Client: The target is a CAP-Gly domain-containing protein from Protostomia, possibly just one domain of it: MSGQGSKAGTLKYRGTTEFAPGDWCGVELDEPVGKNDGSVEGVRYFKCEPKFGLFAPAHKLSKSPSSRRPSTMSDPPAAWICP

The starting binder is this nanobody: QVQLVESGGGLVQAGGSLRLACIASGRDLSNNVMAWFRQAPGKEREFVAAITGFSGRTYYGESVKGRFTISRDNAKNTVYLQMNRLKPEDTAVYFCAAALYPISNVYEPEDYDFWGQGTQVTVSS

How does it sit on the target?

Consultant: It uses CDR2 and CDR3, which I number sequentially along the chain. Every structure and every effect on binding here comes from computation, not measurement.

In CDR2, F54 lies against the target's F19, A20 and P21, while T52 touches the target's E41 and S55 hydrogen-bonds to it. In CDR3, P102 nestles among the target's F19, W24, V40 and F55, and Y101 rests on the target's K35 and L54. The binder's S104 runs along the target loop from K35 to D37. Further on, the binder's E110 and D111 form salt bridges with the target's K51, and D113 forms one with K35.

Client: Each step changes the best design so far, the parent. What happens with F54L and Y59P?

Consultant: The pair is predicted to impair binding, so the parent stays. Both sit in CDR2, where F54 covers the target's F19 to P21 and Y59 only grazes E41. The variant has no reliable pose. Leucine may cover less surface and proline may strain the backbone, but this step cannot separate them.

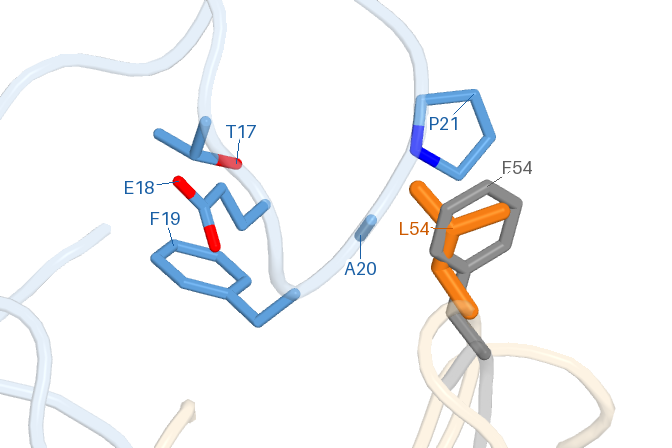
F54L beside the target's F19, A20 and P21, with the old side chain gray, the new one orange and target residues blue. Dashes in these pictures mark polar contacts in a single prediction; only those that persist from model to model count as bonds in the text.

Client: And F54L with D111A?

Consultant: This is predicted to be harmful too. Besides removing the ring at 54, it removes the CDR3 carboxylate that pairs with the target's K51. The new contacts are uncertain, and with F54L present I cannot say that alanine costs anything.

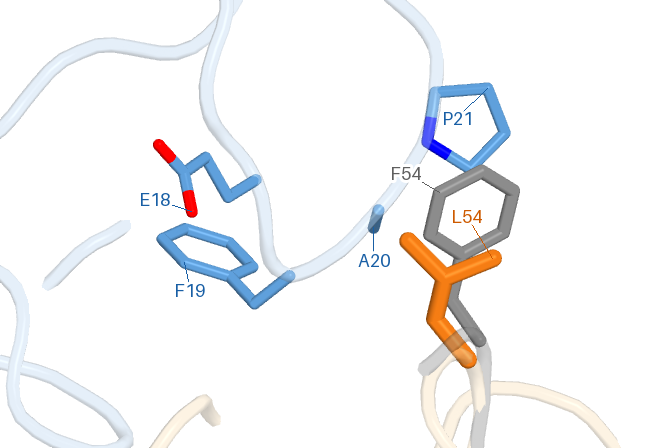
F54L and the target's E18, F19, A20 and P21.

Client: What about F54Y with Y101Q?

Consultant: Predicted binding is about the same, and the parent is kept. Tyrosine preserves a ring at 54, while glutamine replaces the ring that lies on the target's K35 and L54. The pose is too uncertain to show whether either contact survives.

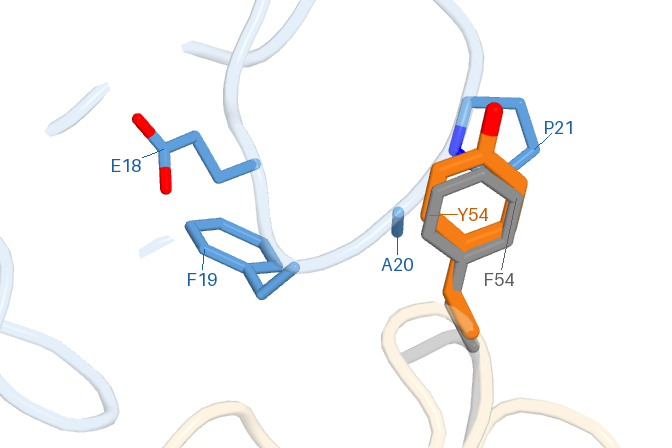
F54Y next to the target stretch from E18 to P21.

Client: How do E108D and D111T fare?

Consultant: They are predicted to improve binding, and this becomes the parent. In CDR3, E108 only brushes the target's K51, whereas the shorter D108 forms a salt bridge with it. T111 gives up its own bridge to K51 but keeps the backbone hydrogen bond to K35. The lysine may be better served from 108, though neither change is seen alone.

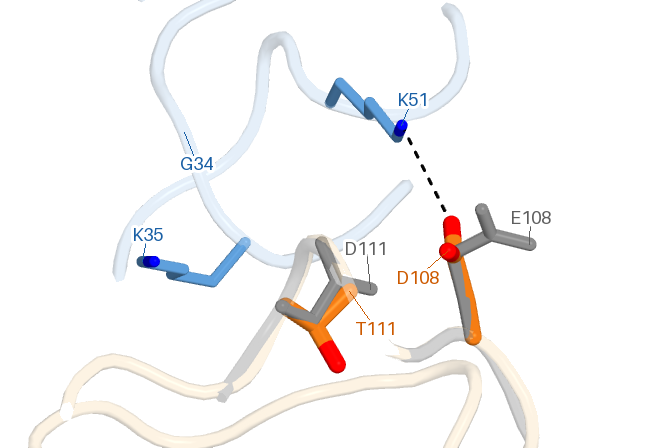
E108D and D111T with the target's G34, K35 and K51.

Client: What do S55G and R57K do?

Consultant: Together they are predicted to be harmful, and both are dropped. In the parent, S55 hydrogen-bonds to the target's E41 and R57 makes only glancing contact with it. Glycine has no hydroxyl to offer and loosens the loop, which could explain the loss, but there is no dependable pose and lysine may contribute.

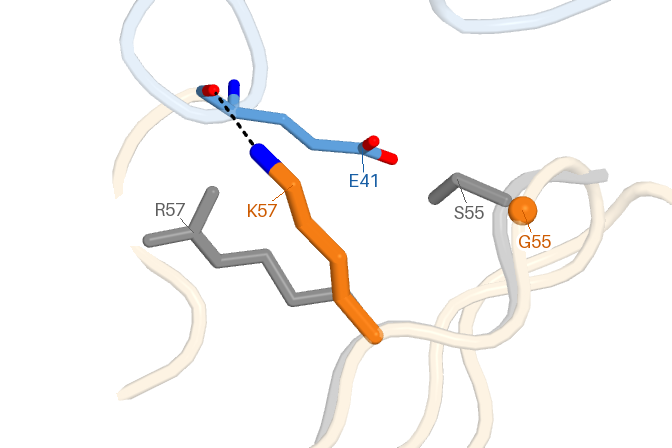
S55G and R57K near the target's E41.

Client: And F54I with R57G?

Consultant: Binding is predicted to suffer, so the parent stands. Isoleucine puts a branched side chain where a flat ring meets the target's F19 to P21, and glycine removes a positive charge near E41. Either could matter, and the model cannot place this variant with confidence.

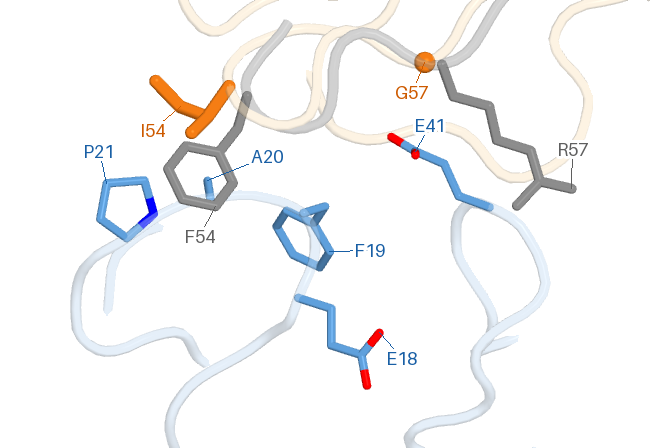
F54I and R57G with the target's F19, A20, P21 and E41.

Client: What about F54Y with Y101L?

Consultant: That is predicted to be harmless, though without a gain to carry forward. The binder's Y54 covers the target's F19, A20 and P21 as phenylalanine does, and L101 keeps the contacts with the target's K35 and L54. I infer that 54 has room for a hydroxyl and that 101 need not be aromatic.

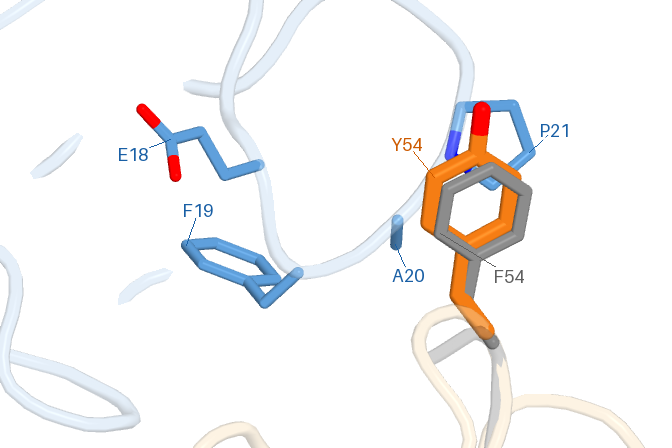
F54Y alongside the target's E18, F19, A20 and P21.

Client: How about S104L and N105D?

Consultant: These CDR3 changes are predicted to impair binding and are set aside. S104 hydrogen-bonds to the backbone of the target's K35 and D37, while N105 has no lasting contact. Leucine may be too bulky or greasy for that polar loop, but the pose is unresolved and the added charge at 105 could share the blame.

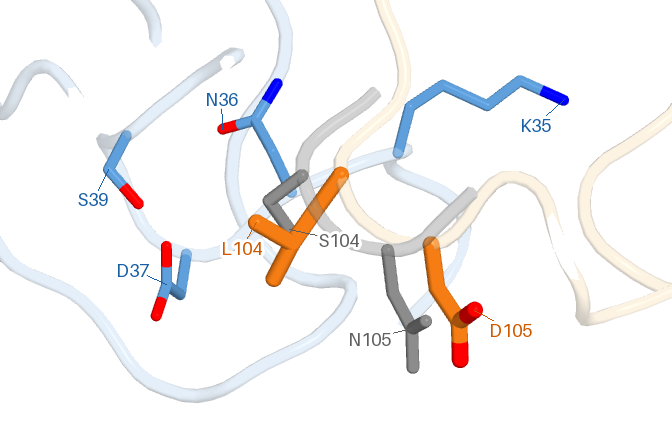
S104L and N105D by the target's K35, N36, D37 and S39.

Client: What comes of R57H with T111D?

Consultant: The prediction is essentially unchanged, so the parent remains. H57 makes a hydrogen bond to the target's E41, and D111 regains its salt bridge with K51, but the binder's E110 loses its own. The acidic residues may be competing for the same lysine, so another one simply trades partners.

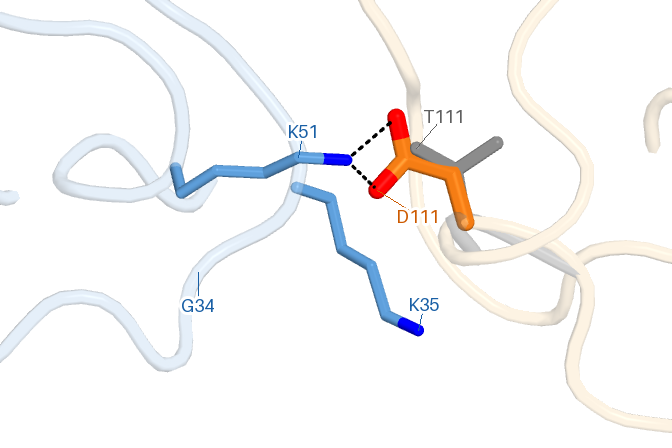
T111D near the target's G34, K35 and K51, with the old binder laid onto the new pose.

Client: And Y101F with S104R?

Consultant: The combination is predicted to be harmful, and it is not kept. Phenylalanine only removes a hydroxyl, whereas arginine puts a long, positive side chain where serine fits against the target's K35 to D37. I suspect the arginine, though no trustworthy pose or single change confirms that.

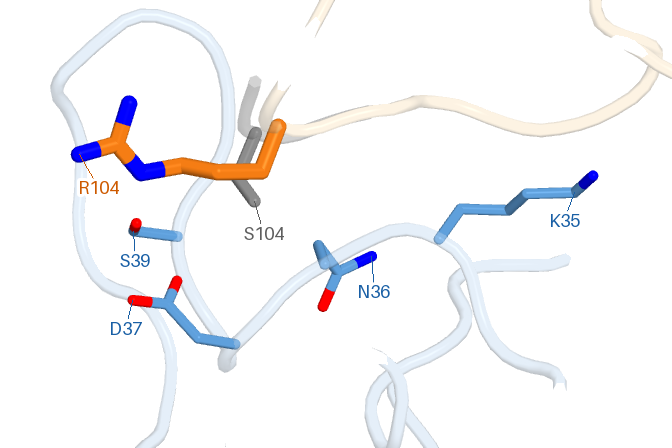
S104R with the target's K35, N36, D37 and S39.

Client: What does S55T do alone?

Consultant: It is predicted to be helpful, and it joins the parent. Threonine keeps the hydrogen bond to the target's E41 and also presses against that residue. Its extra methyl group probably fills a little space without sacrificing the hydroxyl.

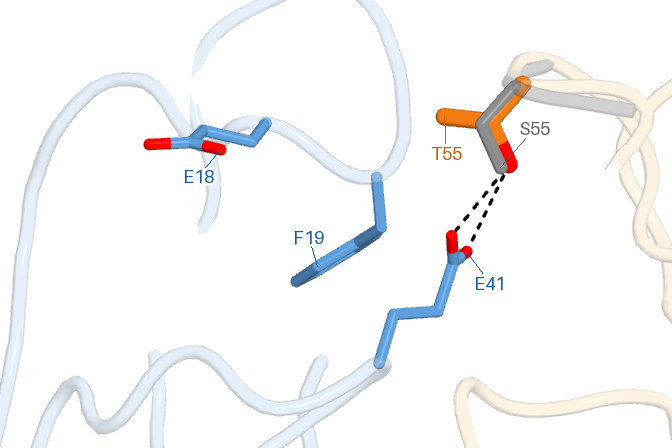
S55T among the target's E18, F19 and E41.

Client: What about Y101F with P102Y?

Consultant: They are predicted to impair binding severely, so the parent holds. F101 keeps the contacts of tyrosine. Y102 still meets the target's F19, W24 and V40 and keeps the backbone hydrogen bond to N36, but it reaches A20 and loses the target's F55. The binder's R57 also gains a hydrogen bond to the E41 backbone. Compact, rigid proline probably suits this hollow better than a large ring, although the two changes are not separated.

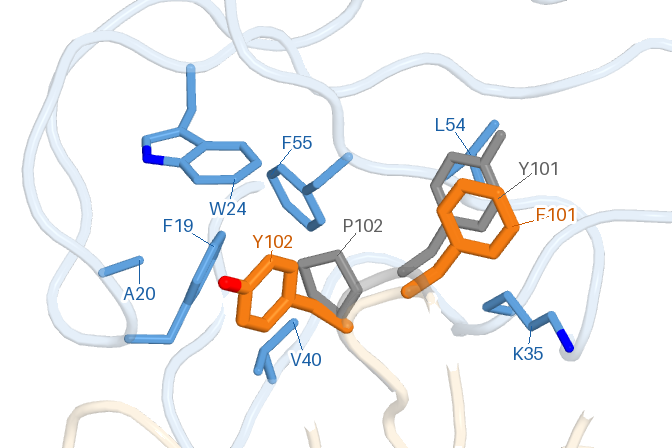
Y101F and P102Y with the target's F19, W24, K35, V40, L54 and F55.

Client: And F54L by itself?

Consultant: It is predicted to be very harmful, and F54 stays. The ring's contact with the target's F19, A20 and P21 gives way to a variant with no credible pose. Leucine is also hydrophobic, so the flat aromatic shape seems to be what matters. That fits the tolerated tyrosine and the losses in pairs containing leucine or isoleucine.

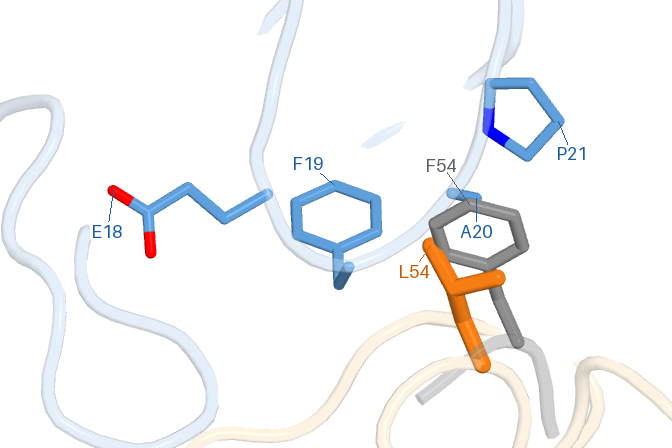
F54L shown with the target's E18 through P21.

Client: How do D28T and S104D turn out?

Consultant: This pair is predicted to improve binding and makes the new parent. Position 28, in CDR1, has no stable contact before or after. D104 still touches the target's N36 and hydrogen-bonds to the D37 backbone, but the parent's bonds to K35, S39 and the D37 side chain disappear. It also sits near the like charge of D37, and the binder's I103 leaves K35. The contacts do not explain the gain, and neither change can take the credit alone.

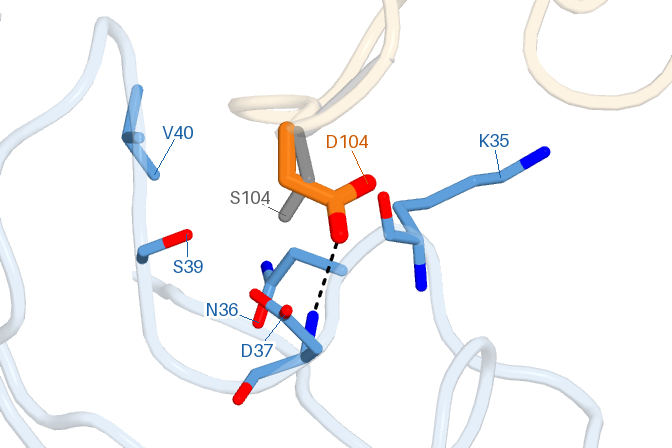
S104D with the target's K35, N36, D37, S39 and V40.

Client: What happens with D113G?

Consultant: Predicted binding weakens, so D113 is retained. This CDR3 aspartate forms a salt bridge with the target's K35, and glycine makes no lasting contact. Losing the charge pair is the likely cause, perhaps along with added flexibility.

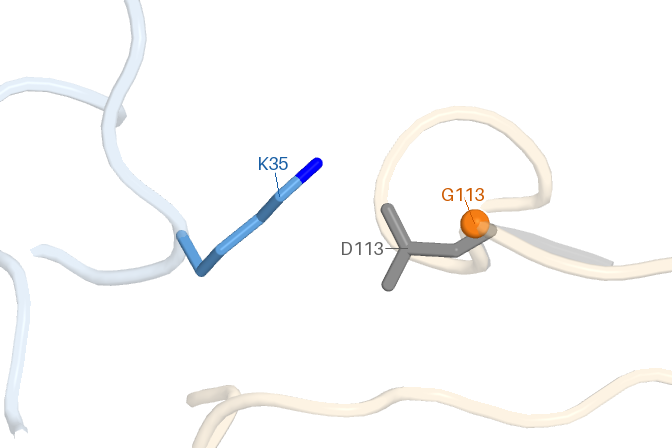
D113G and the target's K35.

Client: And T52K with Y59H?

Consultant: A large loss of binding is predicted, and the parent is unchanged. T52 sits against the target's E41, which Y59 only skims. Lysine might look attractive beside a glutamate, but it may be too long for this spot. With no reliable pose and histidine changing alongside it, that remains a guess.

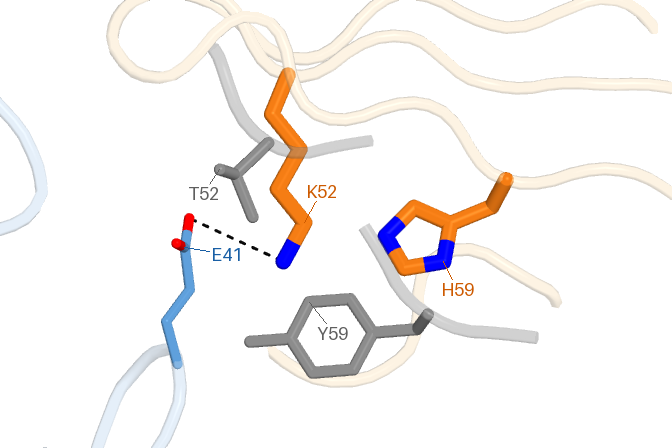
T52K and Y59H near the target's E41.

Client: Which design is best overall?

Consultant: The one carrying D28T, S55T, S104D, E108D and D111T: QVQLVESGGGLVQAGGSLRLACIASGRTLSNNVMAWFRQAPGKEREFVAAITGFTGRTYYGESVKGRFTISRDNAKNTVYLQMNRLKPEDTAVYFCAAALYPIDNVYDPETYDFWGQGTQVTVSS

It is predicted to bind far better than the start, with moderate confidence in the interface. In this model the binder's R57 also forms a salt bridge with the target's E41.

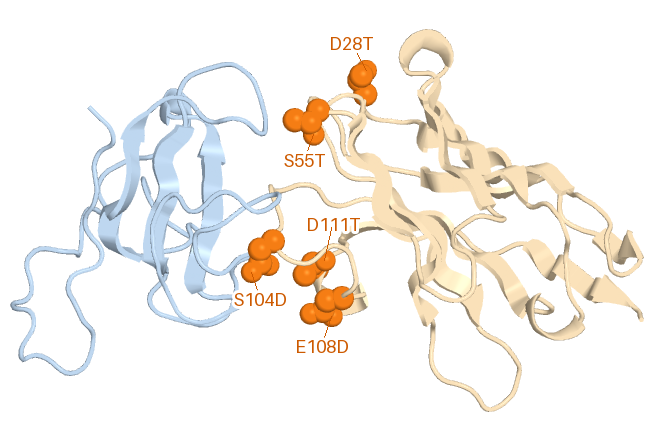
The final complex, with the target pale blue, the binder pale orange and side chains that differ from the start as orange spheres.

Client: So what does this target want from a binder?

Consultant: The predictions favor an aromatic ring at binder position 54, over the target's F19, A20 and P21, and proline at 102, among the target's F19, W24, V40 and F55. Position 101 appears more forgiving. Around the target's E41, they favor threonine at 55, with T52 and R57 retained. They also favor acidic partners for the target's lysines, D113 for K35 and D108 and E110 for K51, with no evident need for another at 111. At 104, small polar serine or aspartate fits the better designs.

The clearest things to avoid are leucine at 54 and glycine at 113. On evidence from paired changes only, the predictions also discourage isoleucine at 54, glycine at 55 and bulky side chains at 52, 102 and 104.